The target is a HEPN domain-containing protein from Cyanophyceae, possibly one domain of a longer chain. Its site is mostly helical, with nonpolar and aromatic side chains (leucines, phenylalanines and tyrosines) lying among charged ones and beside a short polar loop. A 64-residue minibinder met this surface with two helices.

Target sequence: MSSEIIDRIQKACDSLRAAQLLLGEGLPDFAMSRAYYTMFYVAEAFLISRDFRFSSHSATISAFGREFIKPKELPVEFHQFLLQAFQSRAIGDYGACGSIEIEEAQIHIERAQKFIDLANNYFQVEPDPDK

Starting binder: MNLSKEAAKFILELAEDDAERLRREIDESANSGDDDDDDTDRAAAIYFLKLNEQLIPILKEYLA

Predicted complex (target, then binder):
């Protein structure tokens, strides 16, 4: 497993811990941002495993869907989770009216944990028995 | 704020690293060519950067 993949998974884990701490401080907007980055770093780790690297959110999210979701290698809800977290923060029509609620941030944190569980399972696979 | 100093330092380092990365991402998306389909992507990055820039001084004051 490359050092870049390990680094991205570590950054994802760090972001999730930060999200939980910030939510516990009653700071759901900051917690939500960390939850999104948890999912984003995991998506980067998956893409790096196939020699894809991008510098933009749009390219990363699109490639994650194309490489892993469209061929049904990963459950479709993970693309939904990532996209919803991204759009929830980007939607200017709601952002001007108020902040993210604690309950909404909690949902995204739970989804981010599922992303980490997904990565841990995928990258800890034993050597392929029929190589 | 009830965070341990260790936890606050941990979060501050993440926020500073991400703010730097976000600034680069925003600059790169602003220089996109003739396609404006990425406006939502750029808007989200600007908002995330704003959040990090708000959080950083709060944590620095708490740690001072």
């Amino acid at each position: 497993m490359s050092s870049e993949i390990i680094d991205r998974i570590q950054k994802a884990c760090d972001s999730l811990r930060a999200a939980q701490l910030l939510l516990g401080e009653g700071l759901p907007d900051f917690a939500m941002s960390r939850a999104y980055y948890t999912m984003f770093y995991v998506a980067e780790a998956f893409l790096i495993s196939r020699d894809f690297r991008f510098s933009s959110h749009s390219a990363t999210i699109s490639a994650f869907g194309r490489e892993f979701i469209k061929p049904k290698e990963l459950p479709v809800e993970f693309h939904q989770f990532l996209l919803q977290a991204f759009q929830s923060r980007a939607i200017g029509d709601y952002g001007a009216c108020g902040s993210i609620e604690i309950e909404e941030a909690q949902i995204h944190i739970e989804r981010a944990q599922k992303f980490i569980d997904l990565a841990n399972n995928y990258f800890q696979v034993e050597p392929d028995p029929d190589k | 704020m009830n965070l341990s100093k260790e936890a606050a330092k941990f979060i501050l380092e993440l926020a500073e690293d991400d703010a730097e990365r976000l600034r680069r991402e925003i600059d790169e998306s602003a220089n996109s060519g003739d396609d404006d389909d990425d406006d939502t992507d750029r808007a989200a990055a600007i908002y995330f950067l704003k959040l990090n820039e708000q959080l950083i001084p709060i944590l620095k004051e708490y740690l001072a």

All structures and binding outcomes here were computed, with no affinity measurements behind them. Mutations always refer to the binder, and each candidate was built on and compared with the baseline, the best design so far.

## Candidate 1: M1K + R21K + A44M + Y47D

Binder M1 grazed target E25 and L27, R21 paired with target E44, A44 lay against target F86 and A90, and Y47 packed and hydrogen-bonded with target R89. Predicted affinity was lower. M44 kept the same neighbours, but K21 lost the salt bridge and D47 made no lasting contact. Either loss could have mattered.

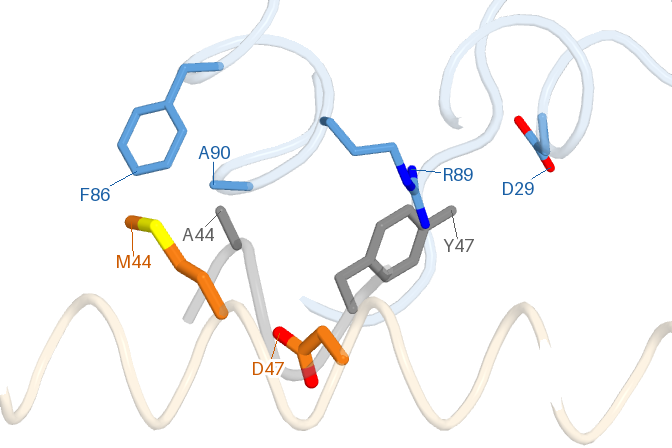
A44M and Y47D near target F86, R89 and A90, with old side chains gray, new ones orange and target residues blue. Dashes in these pictures mark polar contacts in a single prediction; the description keeps to bonds found in a majority of the models.

## Candidate 2: T40Y

Binder T40, in helix 2, only brushed target A90. Computed binding was essentially unchanged. The tyrosine packed against target F86 and A90, so there seemed to be room for a ring but little reward.

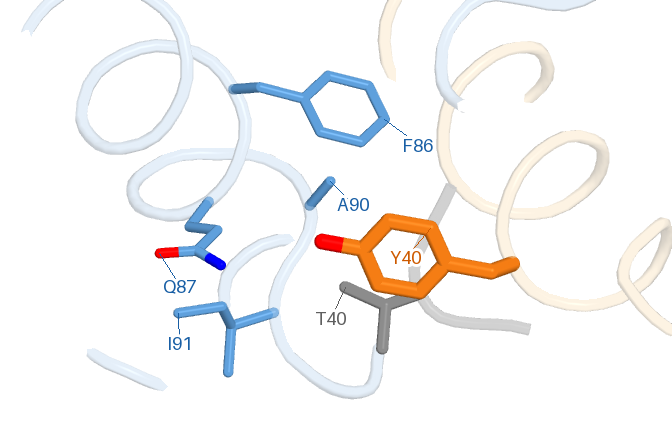
T40Y beside target F86, Q87, A90 and I91.

## Candidate 3: K9E + D41A

Binder K9 had no stable contact, while D41 lay against target S58 and hydrogen-bonded to its backbone. This candidate came out far ahead in the prediction and became the baseline. E9 stayed off the target, A41 lightly touched target S58 and F86, and binder N52 gained a hydrogen bond to target Y37. Removing a carboxylate that was costly to bury may have helped, although neither mutation was tested alone.

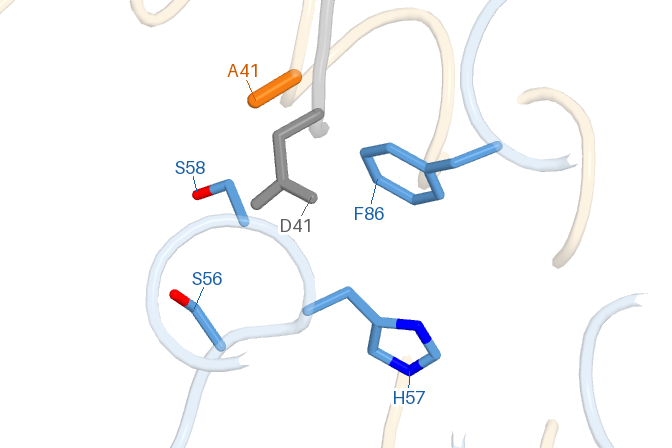
D41A near target S56, H57, S58 and F86.

## Candidate 4: M1K + N52W

Binder M1 skimmed target E25 and L27, and N52 hydrogen-bonded to target R34 and Y37. Computed binding went down sharply, and no reliable bound arrangement emerged. Tryptophan plausibly overfilled a polar spot suited to a small amide.

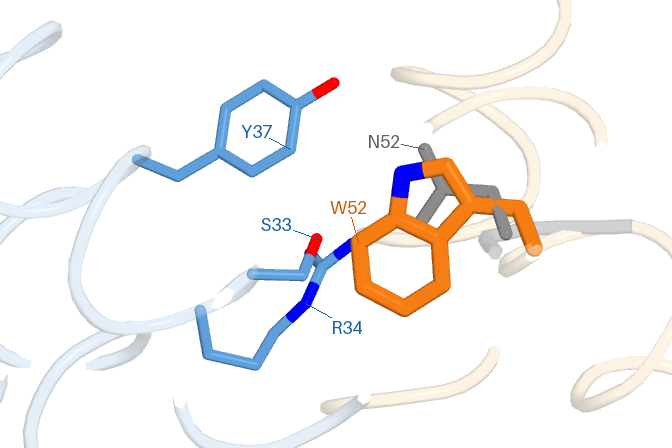
N52W, overlaid on the baseline pose, near target S33, R34 and Y37.

## Candidate 5: A7N + A15Q + T40N + N52K

Binder A7 and A15 grazed target L21 and R34, respectively. T40 now packed against target Q87 and I91, and N52 bonded to target R34 and Y37. The candidate came out behind in the prediction. N7 met target L21, N40 kept only target I91, and Q15 hydrogen-bonded to target R34. K52, however, placed a positive charge beside that arginine, a likely source of repulsion.

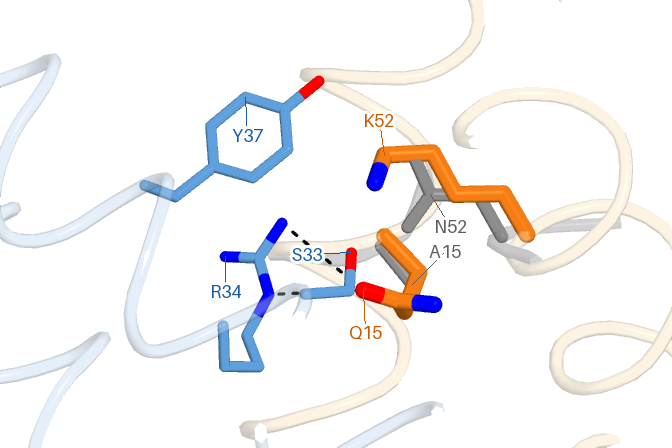
N52K and A15Q around target S33, R34 and Y37.

## Candidate 6: D18S

Binder D18, in helix 1, formed a salt bridge with target R34, packed against target Y37 and Y41, and hydrogen-bonded to the latter. Predicted affinity held about level. Serine hydrogen-bonded to target R34 and still touched target Y37, suggesting that a small polar group sufficed. The mutation was not kept at this stage.

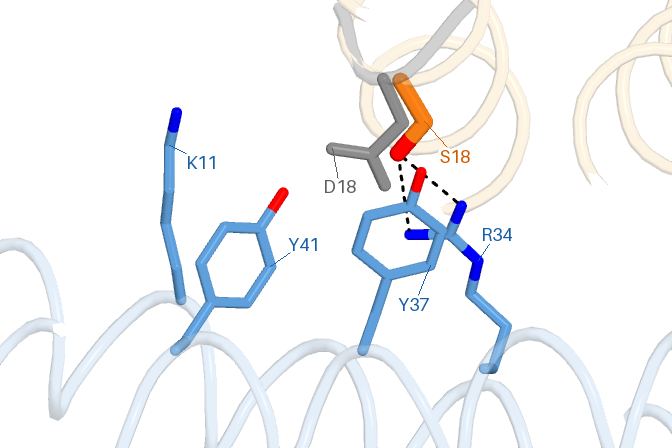
D18S among target K11, R34, Y37 and Y41.

## Candidate 7: D18S + R21K + E25A + E28F

Binder D18 paired with target R34, and R21 reached target F40, E44 and the F54 backbone. Binder E25 lay against target S56 and H57, bonding to the histidine's backbone, while E28 brushed target S55. Computed binding went down. S18 still bonded to target R34, but K21 lost the arginine's favorable contacts, and A25 and F28 hardly reached the target loop. Since D18S alone was neutral, the losses at 21 and 25 were the likelier causes.

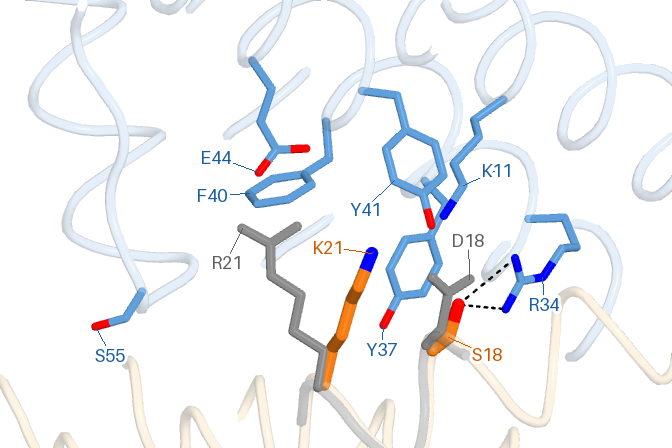
D18S and R21K near target R34, Y37, F40 and E44.

## Candidate 8: N2K + I11K + D18I + E25Y

Binder N2 made a backbone hydrogen bond to target E25, and I11 nestled against target A18, L21 and L22. Binder D18 paired with target R34, and binder E25 held target H57. Predicted affinity was much lower, with no trustworthy placement of the binder. Putting charge into a nonpolar patch while replacing two acidic contacts probably mismatched the surface in several places.

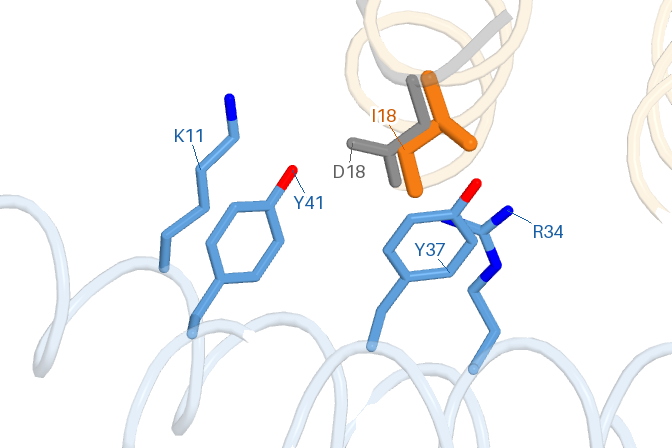
D18I, superimposed on the baseline pose, near target R34, Y37 and Y41.

## Candidate 9: F10Y + E25L

Binder F10 lay across target D14, R17, A18 and L21, and binder E25 contacted target S56 and H57. The pair fell far behind in the prediction, and the model settled on no convincing complex. Leucine cannot accept a side-chain hydrogen bond, and the tyrosine hydroxyl might have fitted poorly, but the two effects could not be separated.

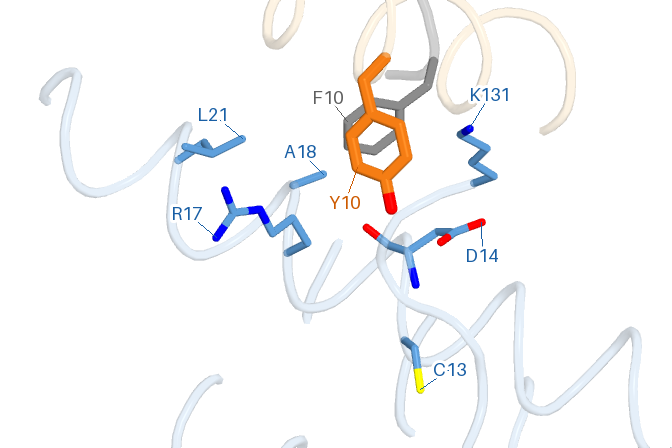
F10Y near target D14, R17, A18 and L21.

## Candidate 10: A41S

Binder A41 made only glancing contact with target S58 and F86. Computed binding stayed about the same. Serine touched the same residues just as lightly, so a small, uncharged side chain appeared adequate, with or without a hydroxyl.

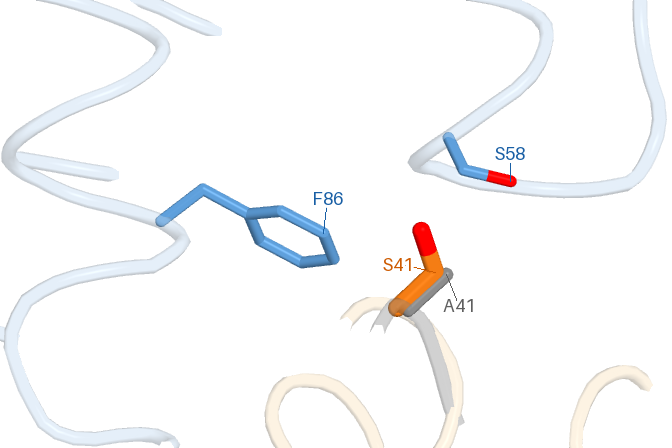
A41S beside target S58 and F86.

## Candidate 11: L14F

Binder L14, in helix 1, rested against target K11 and D14. Predicted affinity was far lower. The ring packed against target Y41 instead, and binder D17 lost its salt bridge to target K11. The larger, stiffer side chain probably disturbed the local fit.

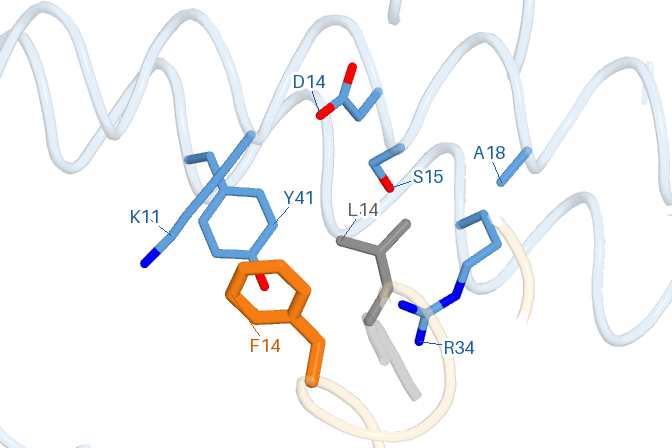
L14F among target K11, D14 and Y41.

## Candidate 12: L22M + L55R

Binder L22 touched target H57, and L55 packed against target L22 and F30. Computed binding went down steeply. M22 kept its partner, but R55 retained only target F30, and binder N52 lost its hydrogen bonds to target R34 and Y37. A charge on this nonpolar patch was the more plausible cause.

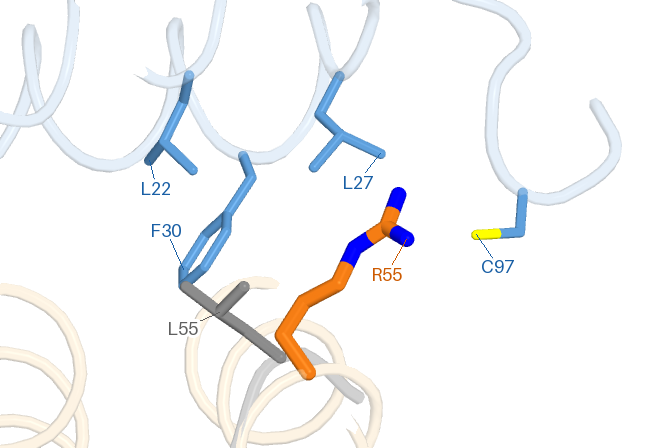
L55R near target L22, L27 and F30.

## Candidate 13: M1N + A44M

Binder M1 brushed target E25 and L27, while A44 sat against target F86. In the prediction, this candidate came out far behind. N1 still grazed target E25, and M44 packed against target F86 and A90. These contacts did not explain the drop. Crowding at 44 was possible, but both candidates carrying A44M also changed position 1.

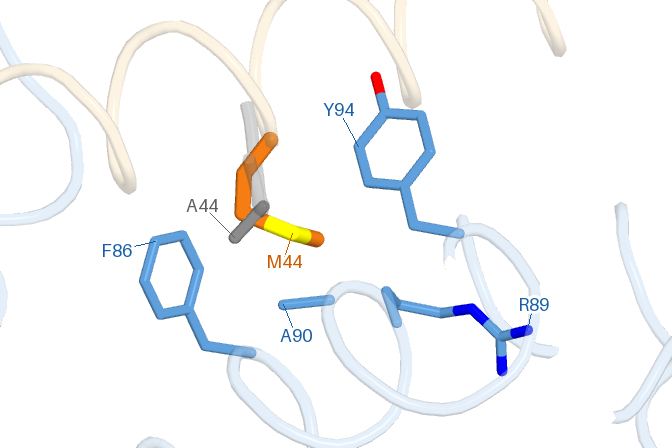
A44M near target F86, R89 and A90.

## Candidate 14: L3V + Q54M

Binder L3, in the N-terminal loop, packed against target L21 and E25, and Q54 lay against target F30. Predicted affinity hardly moved. V3 kept its neighbours and added a backbone hydrogen bond to target E25, while M54 also reached target C97. Both positions seemed tolerant of these changes.

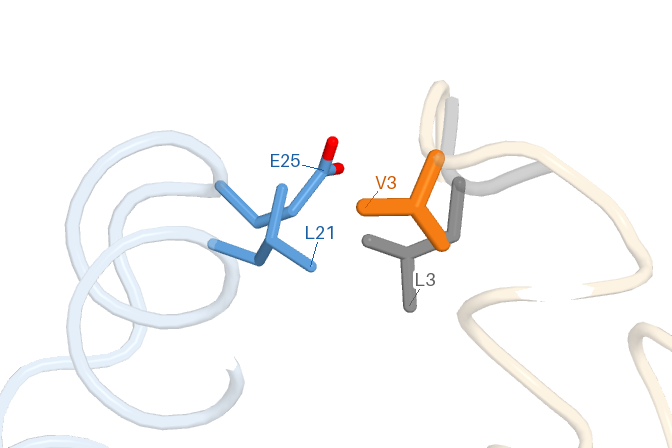
L3V beside target L21 and E25.

## Candidate 15: E25D

Binder E25 packed against target S56 and H57 and bonded to the H57 backbone. The prediction came out roughly even. Aspartate gave up the histidine packing but kept the hydrogen bond, suggesting that the acceptor mattered more than its reach.

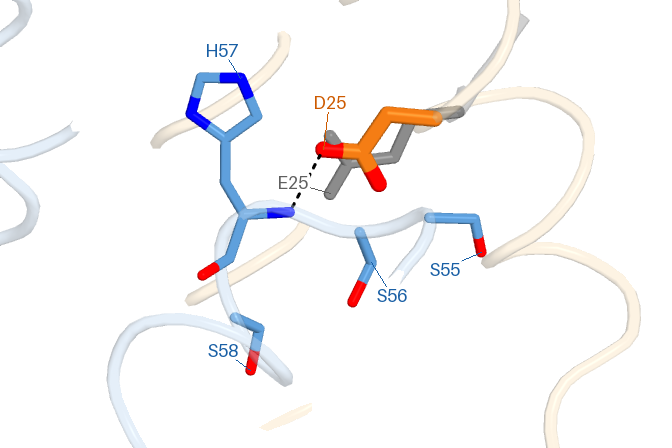
E25D along the target's S55 to S58 segment.

## Candidate 16: A45V

Binder A45, in helix 2, only just reached target F86. Computed binding went up, and this candidate became the baseline. Valine packed against the ring, probably filling a small nonpolar gap. Binder N52 lost its hydrogen bond to target Y37, which evidently was dispensable.

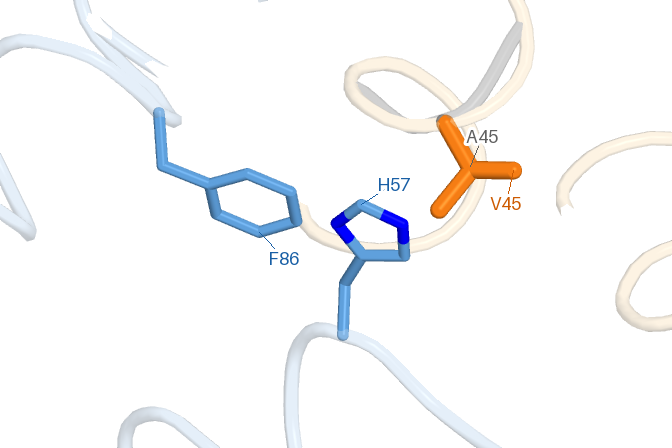
A45V near target H57 and F86.

## Candidate 17: F10A + D18S + A30E + F48L

Binder F10 covered target D14, R17, A18 and L21, D18 paired with target R34, and A30 had no lasting contact. Binder F48 packed against target M32, S33, Y36 and F86. Predicted affinity was higher, and all four mutations were kept. Neither A10 nor E30 held the target, S18 bonded to target R34, and L48 retained target Y36 and F86. Binder R21 and E25 both gained contact with target H57. Smaller side chains may have let the helices settle better, but no single mutation could be credited.

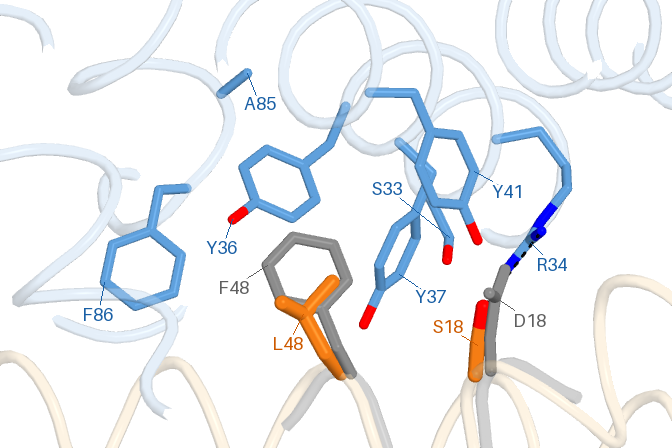
F48L and D18S near target R34, Y36, Y37 and F86.

## The final design

Candidate 17 was the best overall, with a confidently modelled interface and a predicted affinity far higher than at the start. It carried K9E + F10A + D18S + A30E + D41A + A45V + F48L.

Final binder: MNLSKEAAEAILELAEDSAERLRREIDESENSGDDDDDDTARAAVIYLLKLNEQLIPILKEYLA

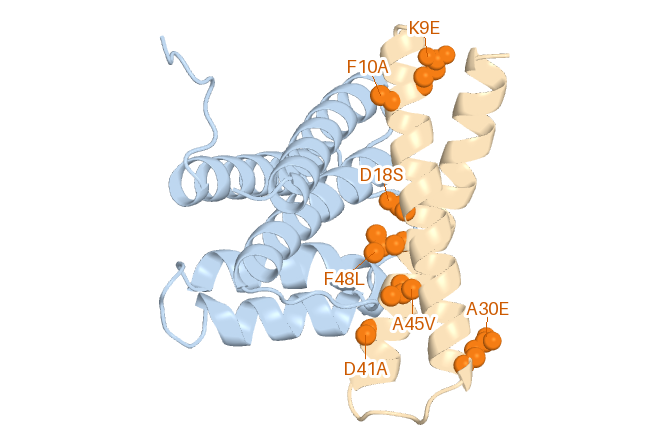
The final complex, with the target pale blue, the binder pale orange and side chains changed from the start shown as orange spheres.

The predictions favored modestly sized nonpolar side chains on the target's hydrophobic patches. Binder I11 and L55 covered target L21, L22 and F30, while A44, V45 and L48 gathered around target F86. Binder position 14 preferred leucine to phenylalanine, position 41 did well small and uncharged, and Y47 lay against target R89 and A90.

At the polar contacts, the favored designs had serine or aspartate at binder 18 and asparagine at 52, both facing target R34. They also had arginine at binder 21 for target E44, and an acidic residue at binder 25 for target H57.

The predictions argued against extra bulk at binder 14, 44 or 52, positive charge at 11, 52 or 55, and nonpolar replacements at 25. Apart from L14F, those warnings came from combined mutations and remained tentative.